User: The target is molybdopterin adenylyltransferase from the Terrabacteria group.

Target sequence: MELKISIVTCSDTRDLAQDEAGAALEELIEAQGWTVSSHVVVRDDVSEIGDAIVEAADECHANVVLTCGGTGLSMRDVTPEATRSVCDRDVPGIAEAIRAYSMTKTRRAMLSRAICMQRGHTLVVNFPGSTKAARESWEAIADQLEHAAQMTAGGGHTN

Starting minibinder: MNKKETKKLAERLARRIKRRKEARGSKEDLKPKIKLSKKSVAYYYKVGHVRYALFYNPKEDKKQ

Predicted starting complex, target first:
């Protein structure tokens, strides 16, 4: 199955040309033979992030939306809240796997507030904002994305 | 999506973003600007501080 993946970078300071983490994710997606459907940069604002997730899922028809940034403890870090505001069902195991893998690289991973949820047939996964951490998050879960998309698309129940 | 479908989507999303920002009282310059990249298969657009790239599949043009 060829996945369509959208990237939503959440940053008050970077624009699209400065989004190294998002560019790294584009490279990783293309290396799997999958498609980047859209890549957007929005401010660290609940409504902007939520709208971007909705547009990626509903208008760009992404199988997966990767958010990038806004998962820490700062007052400006609101990506998990924005994700909850526009998604239906928790998928806690994916976020747990990302944190577990990241803990093998840095103990700072325990401070992540990242989540994963479903919006309809779209999986929304919060990634950290640094290029290194985003690559590591991809390493942790990329091999599960195709199966997850198959489970949501066809109602097929395979493990 | 093919190139034409992707352009139409870019235009529609740019208008939608503009309308939402106006409704929320934005003071930004919200005039949409849409540009076709000559070096990649993407439409880039901006509305205020929002920056998007929408990618199209050239193989889809051959199916049309």
């Amino acid at each position: 199955m060829e996945l369509k993946i959208s990237i939503v970078t959440c940053s008050d300071t970077r624009d699209l040309a400065q989004d190294e983490a998002g560019a790294a994710l584009e490279e990783l997606i293309e290396a799997q033979g999958w498609t980047v459907s859209s890549h957007v940069v929005v401010r660290d604002d609940v409504s902007e992030i939520g709208d971007a997730i909705v547009e990626a899922a509903d208008e760009c028809h992404a199988n997966v939306v990767l958010t990038c940034g806004g998962t820490g403890l700062s007052m400006r870090d609101v990506t998990p809240e924005a994700t909850r505001s526009v998604c239906d069902r928790d998928v806690p195991g994916i976020a747990e796997a990302i944190r577990a893998y990241s803990m093998t690289k840095t103990r700072r991973a325990m401070l992540s507030r990242a989540i994963c949820m479903q919006r309809g047939h779209t999986l929304v996964v919060n990634f950290p904002g640094s290029t290194k951490a985003a690559r590591e998050s991809w390493e942790a879960i990329a091999d599960q994305l195709e199966h997850a998309a198959q489970m949501t698309a066809g109602g097929g129940h395979t493990n | 999506m093919n190139k034409k479908e992707t352009k139409k989507l870019a235009e529609r999303l740019a208008r939608r973003i503009k309308r939402r920002k106006e409704a929320r009282g934005s003071k930004e310059d919200l005039k949409p600007k849409i540009k076709l990249s000559k070096k990649s298969v993407a439409y880039y657009y901006k509305v205020g501080h929002v920056r998007y790239a929408l990618f199209y599949n050239p193989k889809e043009d051959k199916k049309q």

Advisor: Nothing here is measured in a lab: the structures are computed, and each outcome is judged from the predicted interface.

User: Does the binder gain or lose affinity for the target with Y45V?

Advisor: It gains a great deal of predicted affinity, and Val45 is carried forward. Neither tyrosine nor valine at this spot in the binder's second strand touches the target steadily, so contacts don't explain the gain. Valine favors strands and may help the binder's own fold.

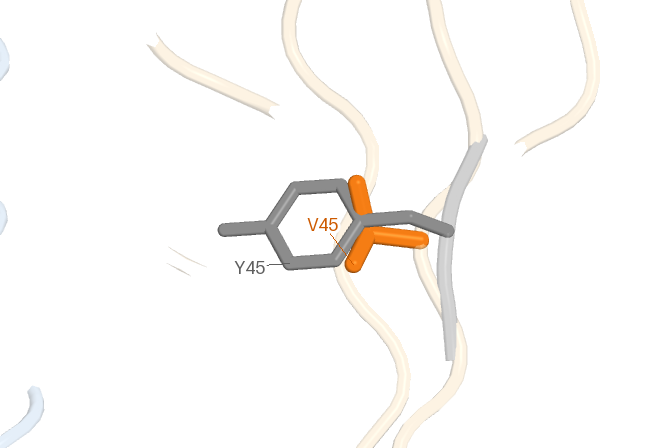
Y45V, with no target residue near enough to draw, in the close-up colours: old side chain gray, new one orange, target residues blue. Each close-up shows one of several predicted models, with close polar atoms joined by dashes; a bond that most other predictions lack is treated as absent in the text.

User: Does L54Y bring stronger binding than the best design so far?

Advisor: No, predicted binding weakens sharply. Leu54, in the binder's third strand, only grazes the target's Ser37, Ser38 and Cys60, yet with tyrosine no reliable docking emerges. The larger ring may not fit there, so leucine stays.

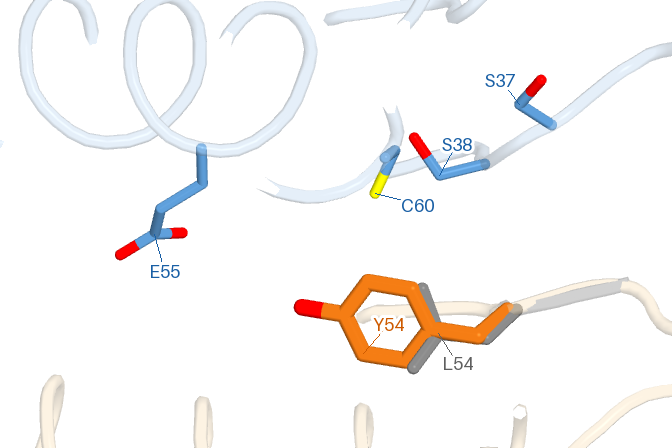
L54Y beside the target's Ser37, Ser38, Glu55 and Cys60.

User: Where does H49W fall: stronger binder, weaker binder or no change?

Advisor: Stronger binder, by prediction, and Trp49 is kept. In a binder loop, His49 rests against the target's Arg43 and Glu48 and hydrogen-bonds to the latter. Tryptophan retains only Arg43, while the binder's Tyr52 picks up the target's Ser38. A broad aromatic face suits arginine, which may outweigh the lost bond.

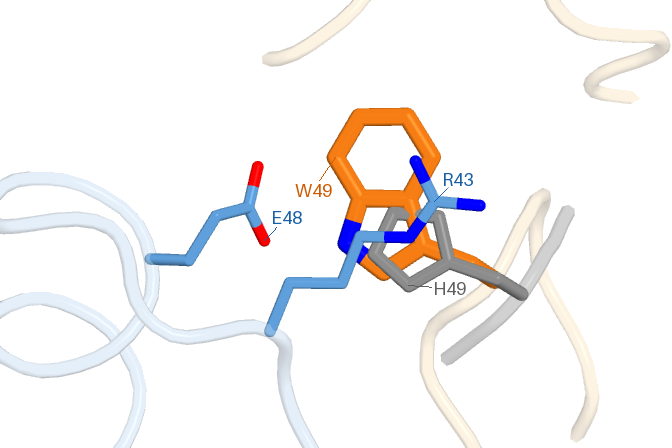
H49W with the target's Arg43 and Glu48.

User: Does A53D damage the interface?

Advisor: Yes, binding likely suffers badly, so alanine remains. Ala53, in the binder's third strand, forms a backbone hydrogen bond with the target's His39, joining the two proteins strand to strand. With aspartate, the binder has no dependable placement. A charged residue that forms strands poorly may upset this pairing.

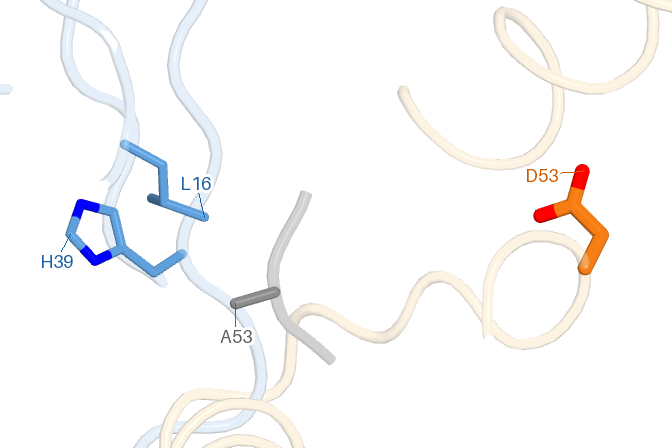
A53D laid onto the earlier design's pose, near the target's Leu16 and His39.

User: Would you expect L13V + R51E to loosen the binder's hold?

Advisor: No, the predicted hold tightens, and both mutations join the best design so far. In the binder's first helix, Leu13 touches the target's Glu55 and Glu59, and valine only Glu55. In the third strand, Arg51 forms a salt bridge with the target's Asp15. Glutamate puts a like charge there instead, but packs against the target's Leu16, hydrogen-bonds to its backbone and preserves the backbone bond to Val41.

The binder's Arg16 also gains a bridge to the target's Glu55, while its Arg12 and Tyr52 lose contacts. The new bonds may outweigh these costs, but neither mutation can be credited alone.

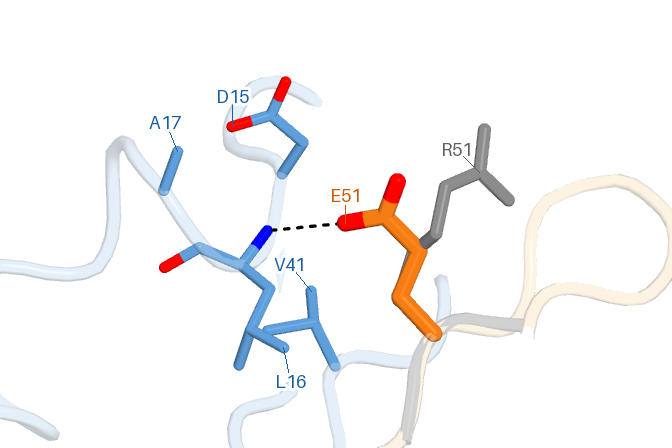
R51E among the target's Asp15, Leu16, Ala17 and Val41.

User: Is affinity gained or lost with L54A?

Advisor: Much of the predicted affinity is lost. The binder's Leu54 now leans on the target's Ser38, whereas alanine makes no lasting contact, and neighboring Phe55 loses its backbone bond to the target's Ser37. Since tyrosine also fares poorly, a medium-sized hydrophobic side chain seems to fit best, and leucine is retained.

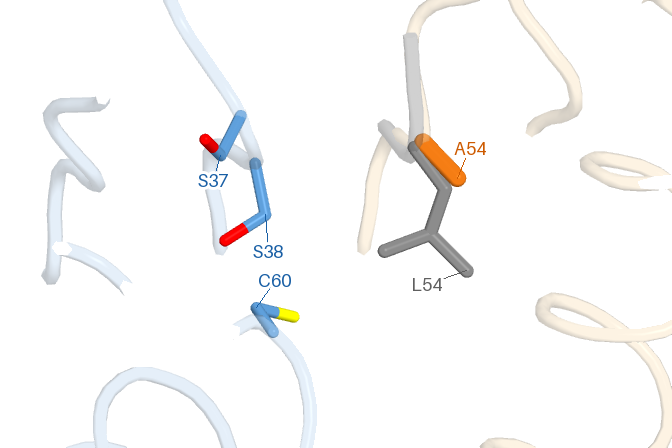
L54A near the target's Ser37, Ser38 and Cys60.

User: Does R24Y + F55M bind more strongly than the best design so far?

Advisor: No, modelled binding is far weaker, and both are dropped. Arg24, in the binder's first helix, forms a salt bridge with the target's Asp51, while tyrosine merely brushes Ser47. The binder's Arg20 also loses its bridge to the target's Glu55. Methionine preserves the third-strand contacts of Phe55 with the target's Val36, Ser37 and Ser38. Lost charge pairing is a plausible cause, but either mutation could be responsible.

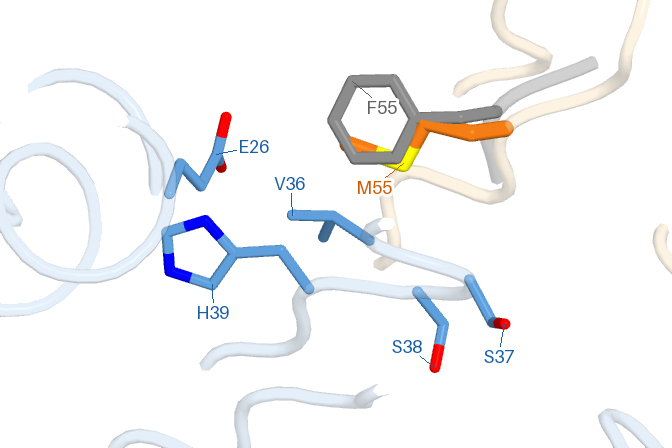
F55M with the target's Glu26, Val36, Ser37, Ser38 and His39.

User: Would you class A53G as stronger, weaker or unchanged?

Advisor: Weaker, according to the prediction, so alanine stays. Glycine keeps the backbone bond to the target's His39, and the binder's Phe55 even gains contact with that histidine. The cost may come from glycine's flexibility, which makes an ordered strand less favorable.

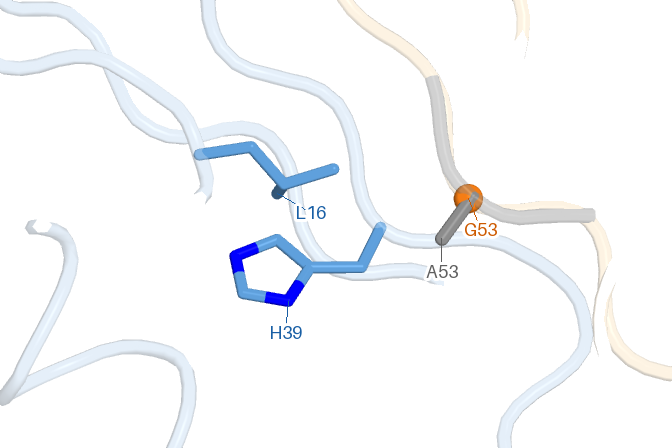
A53G beside the target's Leu16 and His39.

User: Can you tell me whether E51P harms the interface?

Advisor: Yes, it likely does severe harm, and it is set aside. The binder's Glu51 bonds to the backbones of the target's Leu16 and Val41; with proline, no trustworthy complex is predicted. Proline lacks a backbone amide hydrogen and distorts strands, so it probably breaks the pairing.

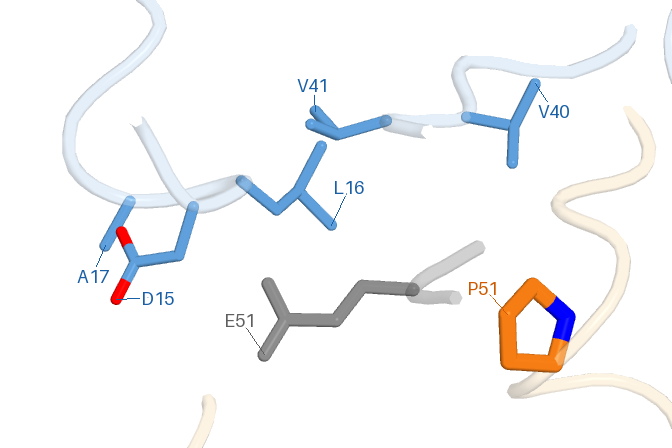
E51P laid onto the earlier design's pose, by the target's Asp15, Leu16, Ala17, Val40 and Val41.

User: Should Y52L loosen the hold on the target?

Advisor: No, the predicted hold is about the same, and the best design so far keeps tyrosine. Tyr52, in the binder's third strand, lies against the target's Val40 and Glu55, while leucine reaches only Val40. Covering that hydrophobic valine appears to be the main job here.

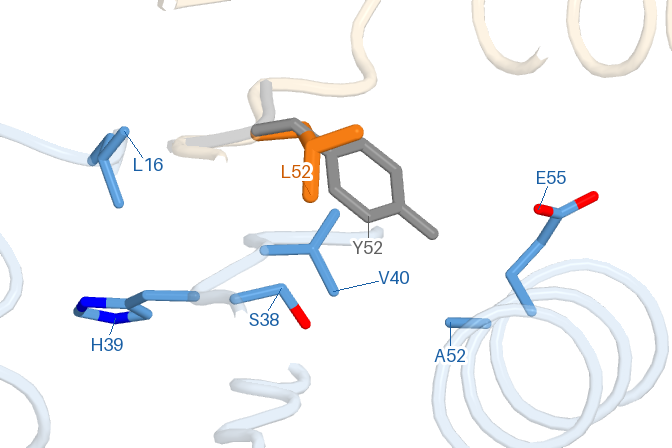
Y52L with the target's Ser38, Val40, Ala52 and Glu55.

User: Does the R20H variant gain or lose affinity?

Advisor: It loses heavily in predicted affinity, so arginine remains. From the binder's first helix, Arg20 presses against the target's Asp51 and forms a salt bridge with Glu55. Histidine offers just a hydrogen bond to Asp51. Shorter and mostly neutral, it seems a poor partner for this acidic patch.

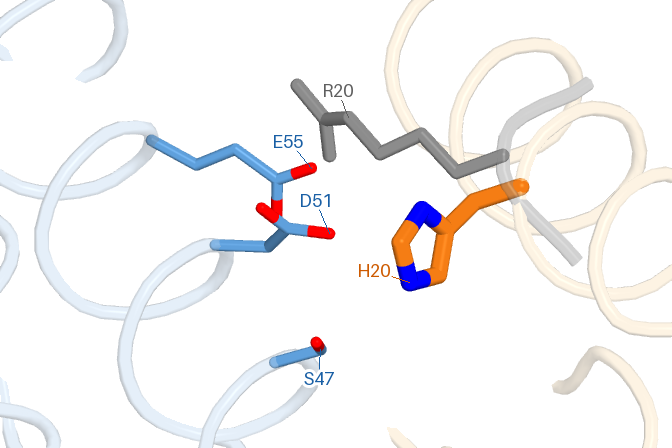
R20H near the target's Ser47, Asp51 and Glu55.

User: Does R16K + A53R improve on the best design so far?

Advisor: No, computed binding weakens, and neither is kept. In the binder's first helix, lysine preserves the bridges of Arg16 to the target's Glu55 and Glu59 but stops packing against Glu59. Arg53 keeps the backbone bond to the target's His39, adding contact with Leu16 and a bridge to Glu26. The extra contacts bring no net benefit, and the two effects can't be separated.

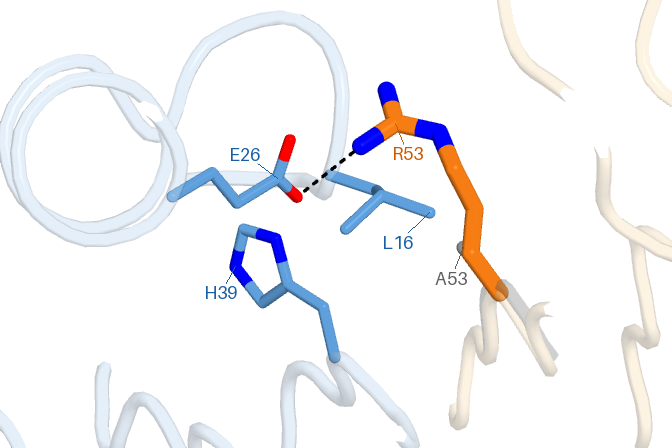
A53R with the target's Leu16, Glu26 and His39.

User: Which bin suits R20K: stronger, weaker or no change?

Advisor: No appreciable change is predicted, so Arg20 stays. Lysine still lies against the target's Asp51 and forms its salt bridge there instead of with Glu55. Set beside histidine, this suggests that a long, positive side chain matters more than which acid it meets.

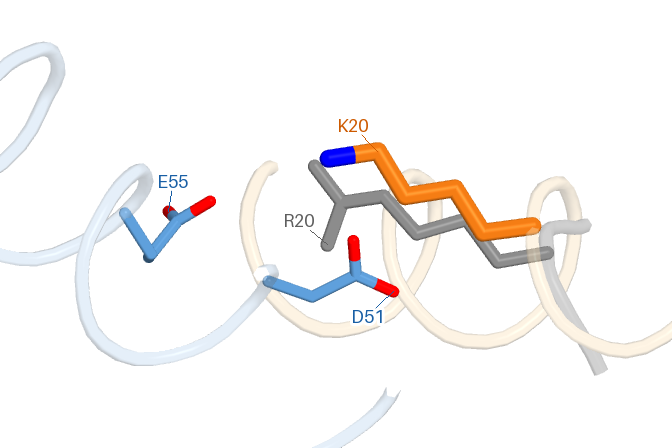
R20K with the target's Asp51 and Glu55.

User: Is V50A damaging to the interface?

Advisor: No, binding likely holds level, and valine is retained. Val50, in the binder's third strand, sits against the target's Val42; alanine only skims Val41, Val42 and Glu48. The binder's Leu9 and Ile17 gain contacts with the target's acidic helix, which may compensate.

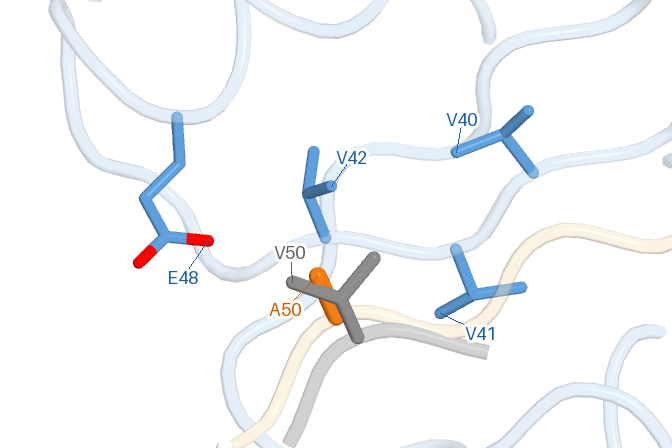
V50A near the target's Val40, Val41, Val42 and Glu48.

User: Do you expect A53I to loosen the binder's grip?

Advisor: Yes, the modelled grip loosens, so alanine remains. Isoleucine keeps the backbone bond to the target's His39 and adds contact with Leu16, so the contacts don't account for the loss. Together with the other variants here, it suggests a preference for a small side chain without glycine's flexibility.

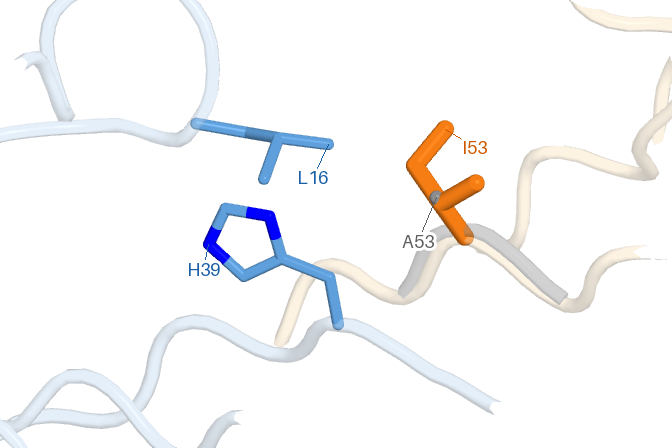
A53I beside the target's Leu16 and His39.

User: Does F55L raise or lower affinity?

Advisor: It lowers predicted affinity sharply and is discarded. The binder's Phe55 covers the target's Val36 and Ser38 and forms a backbone bond with Ser37. Leucine keeps only the Val36 contact. The broad ring may help seat this end of the strand, which would also fit the poor result of the pair containing methionine.

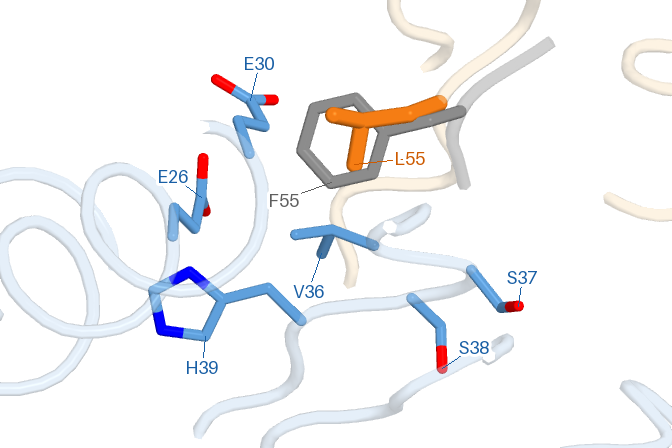
F55L with the target's Glu26, Glu30, Val36, Ser37, Ser38 and His39.

User: Is binding stronger with Y52D than in the best design so far?

Advisor: No, it is predicted to be far weaker, with no credible docked arrangement, so tyrosine stays. Aspartate would put a negative charge where the binder's Tyr52 meets the target's greasy Val40 and acidic Glu55. Since leucine is tolerated, the position seems to need hydrophobic bulk.

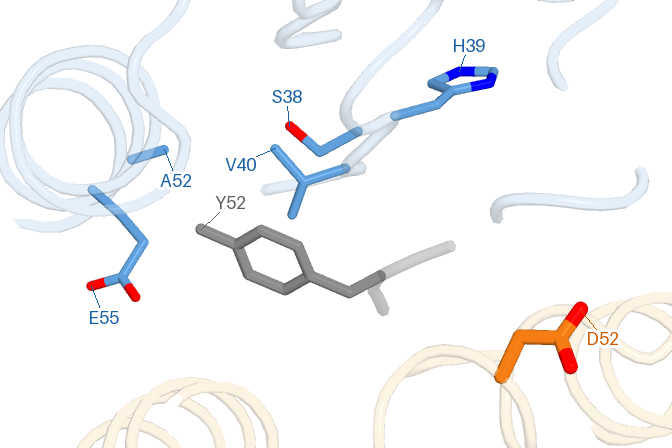
Y52D laid onto the earlier design's pose, near the target's Ser38, Val40 and Glu55.

User: How would you sort W49D + E51V: stronger, weaker or unchanged?

Advisor: Much weaker in the prediction, and neither is adopted. Asp49 replaces tryptophan's packing on the target's Arg43 with a salt bridge. Val51 still touches the target's Leu16 and removes the like charge near Asp15, but loses the bonds to the Leu16 and Val41 backbones. The binder's Val50 also leaves the target's Val42. Better charge matching apparently can't offset these losses, though neither mutation is isolated.

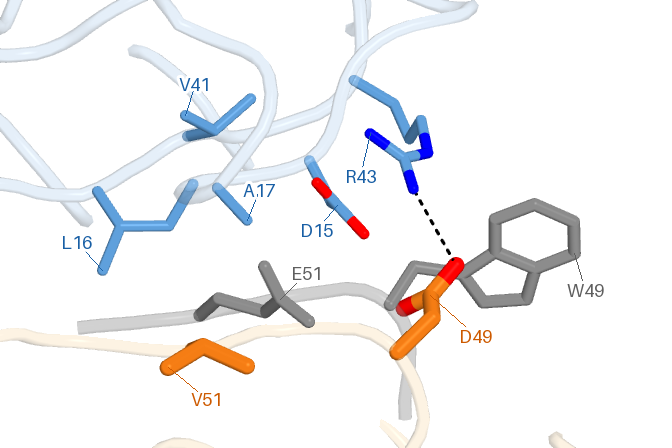
W49D + E51V with the target's Asp15, Leu16, Val41 and Arg43.

User: Would L9N hurt the interface?

Advisor: Yes, binding likely suffers, so leucine is kept. Leu9, in the binder's first helix, lightly touches the target's Glu59 and Cys60, and asparagine has no stable contact. So little is lost at the interface that asparagine's weaker helix preference may be part of the reason.

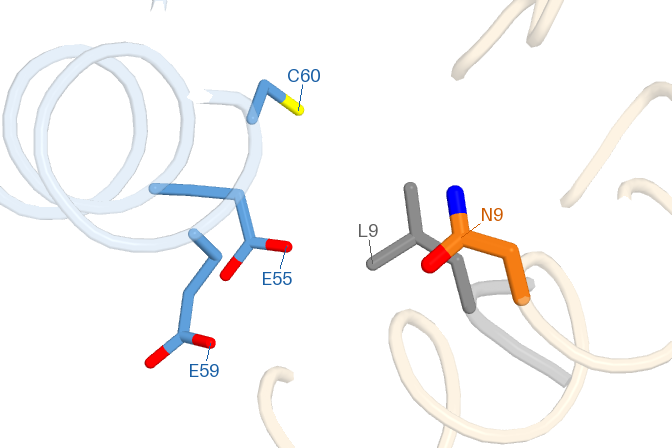
L9N near the target's Glu55, Glu59 and Cys60.

User: Which design is best overall, and what does this target want from a binder?

Advisor: The best carries L13V + H49W + Y45V + R51E. It is predicted to bind far better than the start, with a confidently modelled interface.

Its sequence: MNKKETKKLAERVARRIKRRKEARGSKEDLKPKIKLSKKSVAYYVKVGWVEYALFYNPKEDKKQ

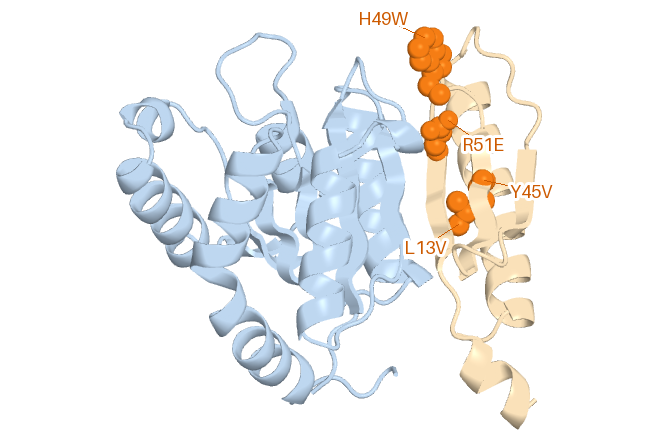
The whole final complex, target pale blue and binder pale orange, with side chains that differ from the start as orange spheres.

The predictions favor a binder strand that pairs with the target's strand, through backbone bonds from positions 51, 53 and 55 to the target's Val41, His39 and Ser37. Along that binder strand they prefer a sizeable hydrophobic residue at 52, alanine at 53, leucine at 54 and phenylalanine at 55, while 50 tolerates alanine. Tryptophan suits 49, against the target's Arg43, and valine suits 45, away from the interface. Glu51 is favored as tested alongside Val13.

They also favor a positively charged helix, with the binder's Arg16, Arg20, Lys21 and Arg24 facing the target's Glu48, Asp51, Glu55 and Glu59. Lysine serves equally well at 20.

In the binder, the predictions argue against proline at 51, aspartate at 52, larger residues or glycine at 53, tyrosine or alanine at 54, leucine at 55, histidine at 20 and asparagine at 9. They give little reason to chase extra contacts or salt bridges at the expense of strand pairing and side-chain fit.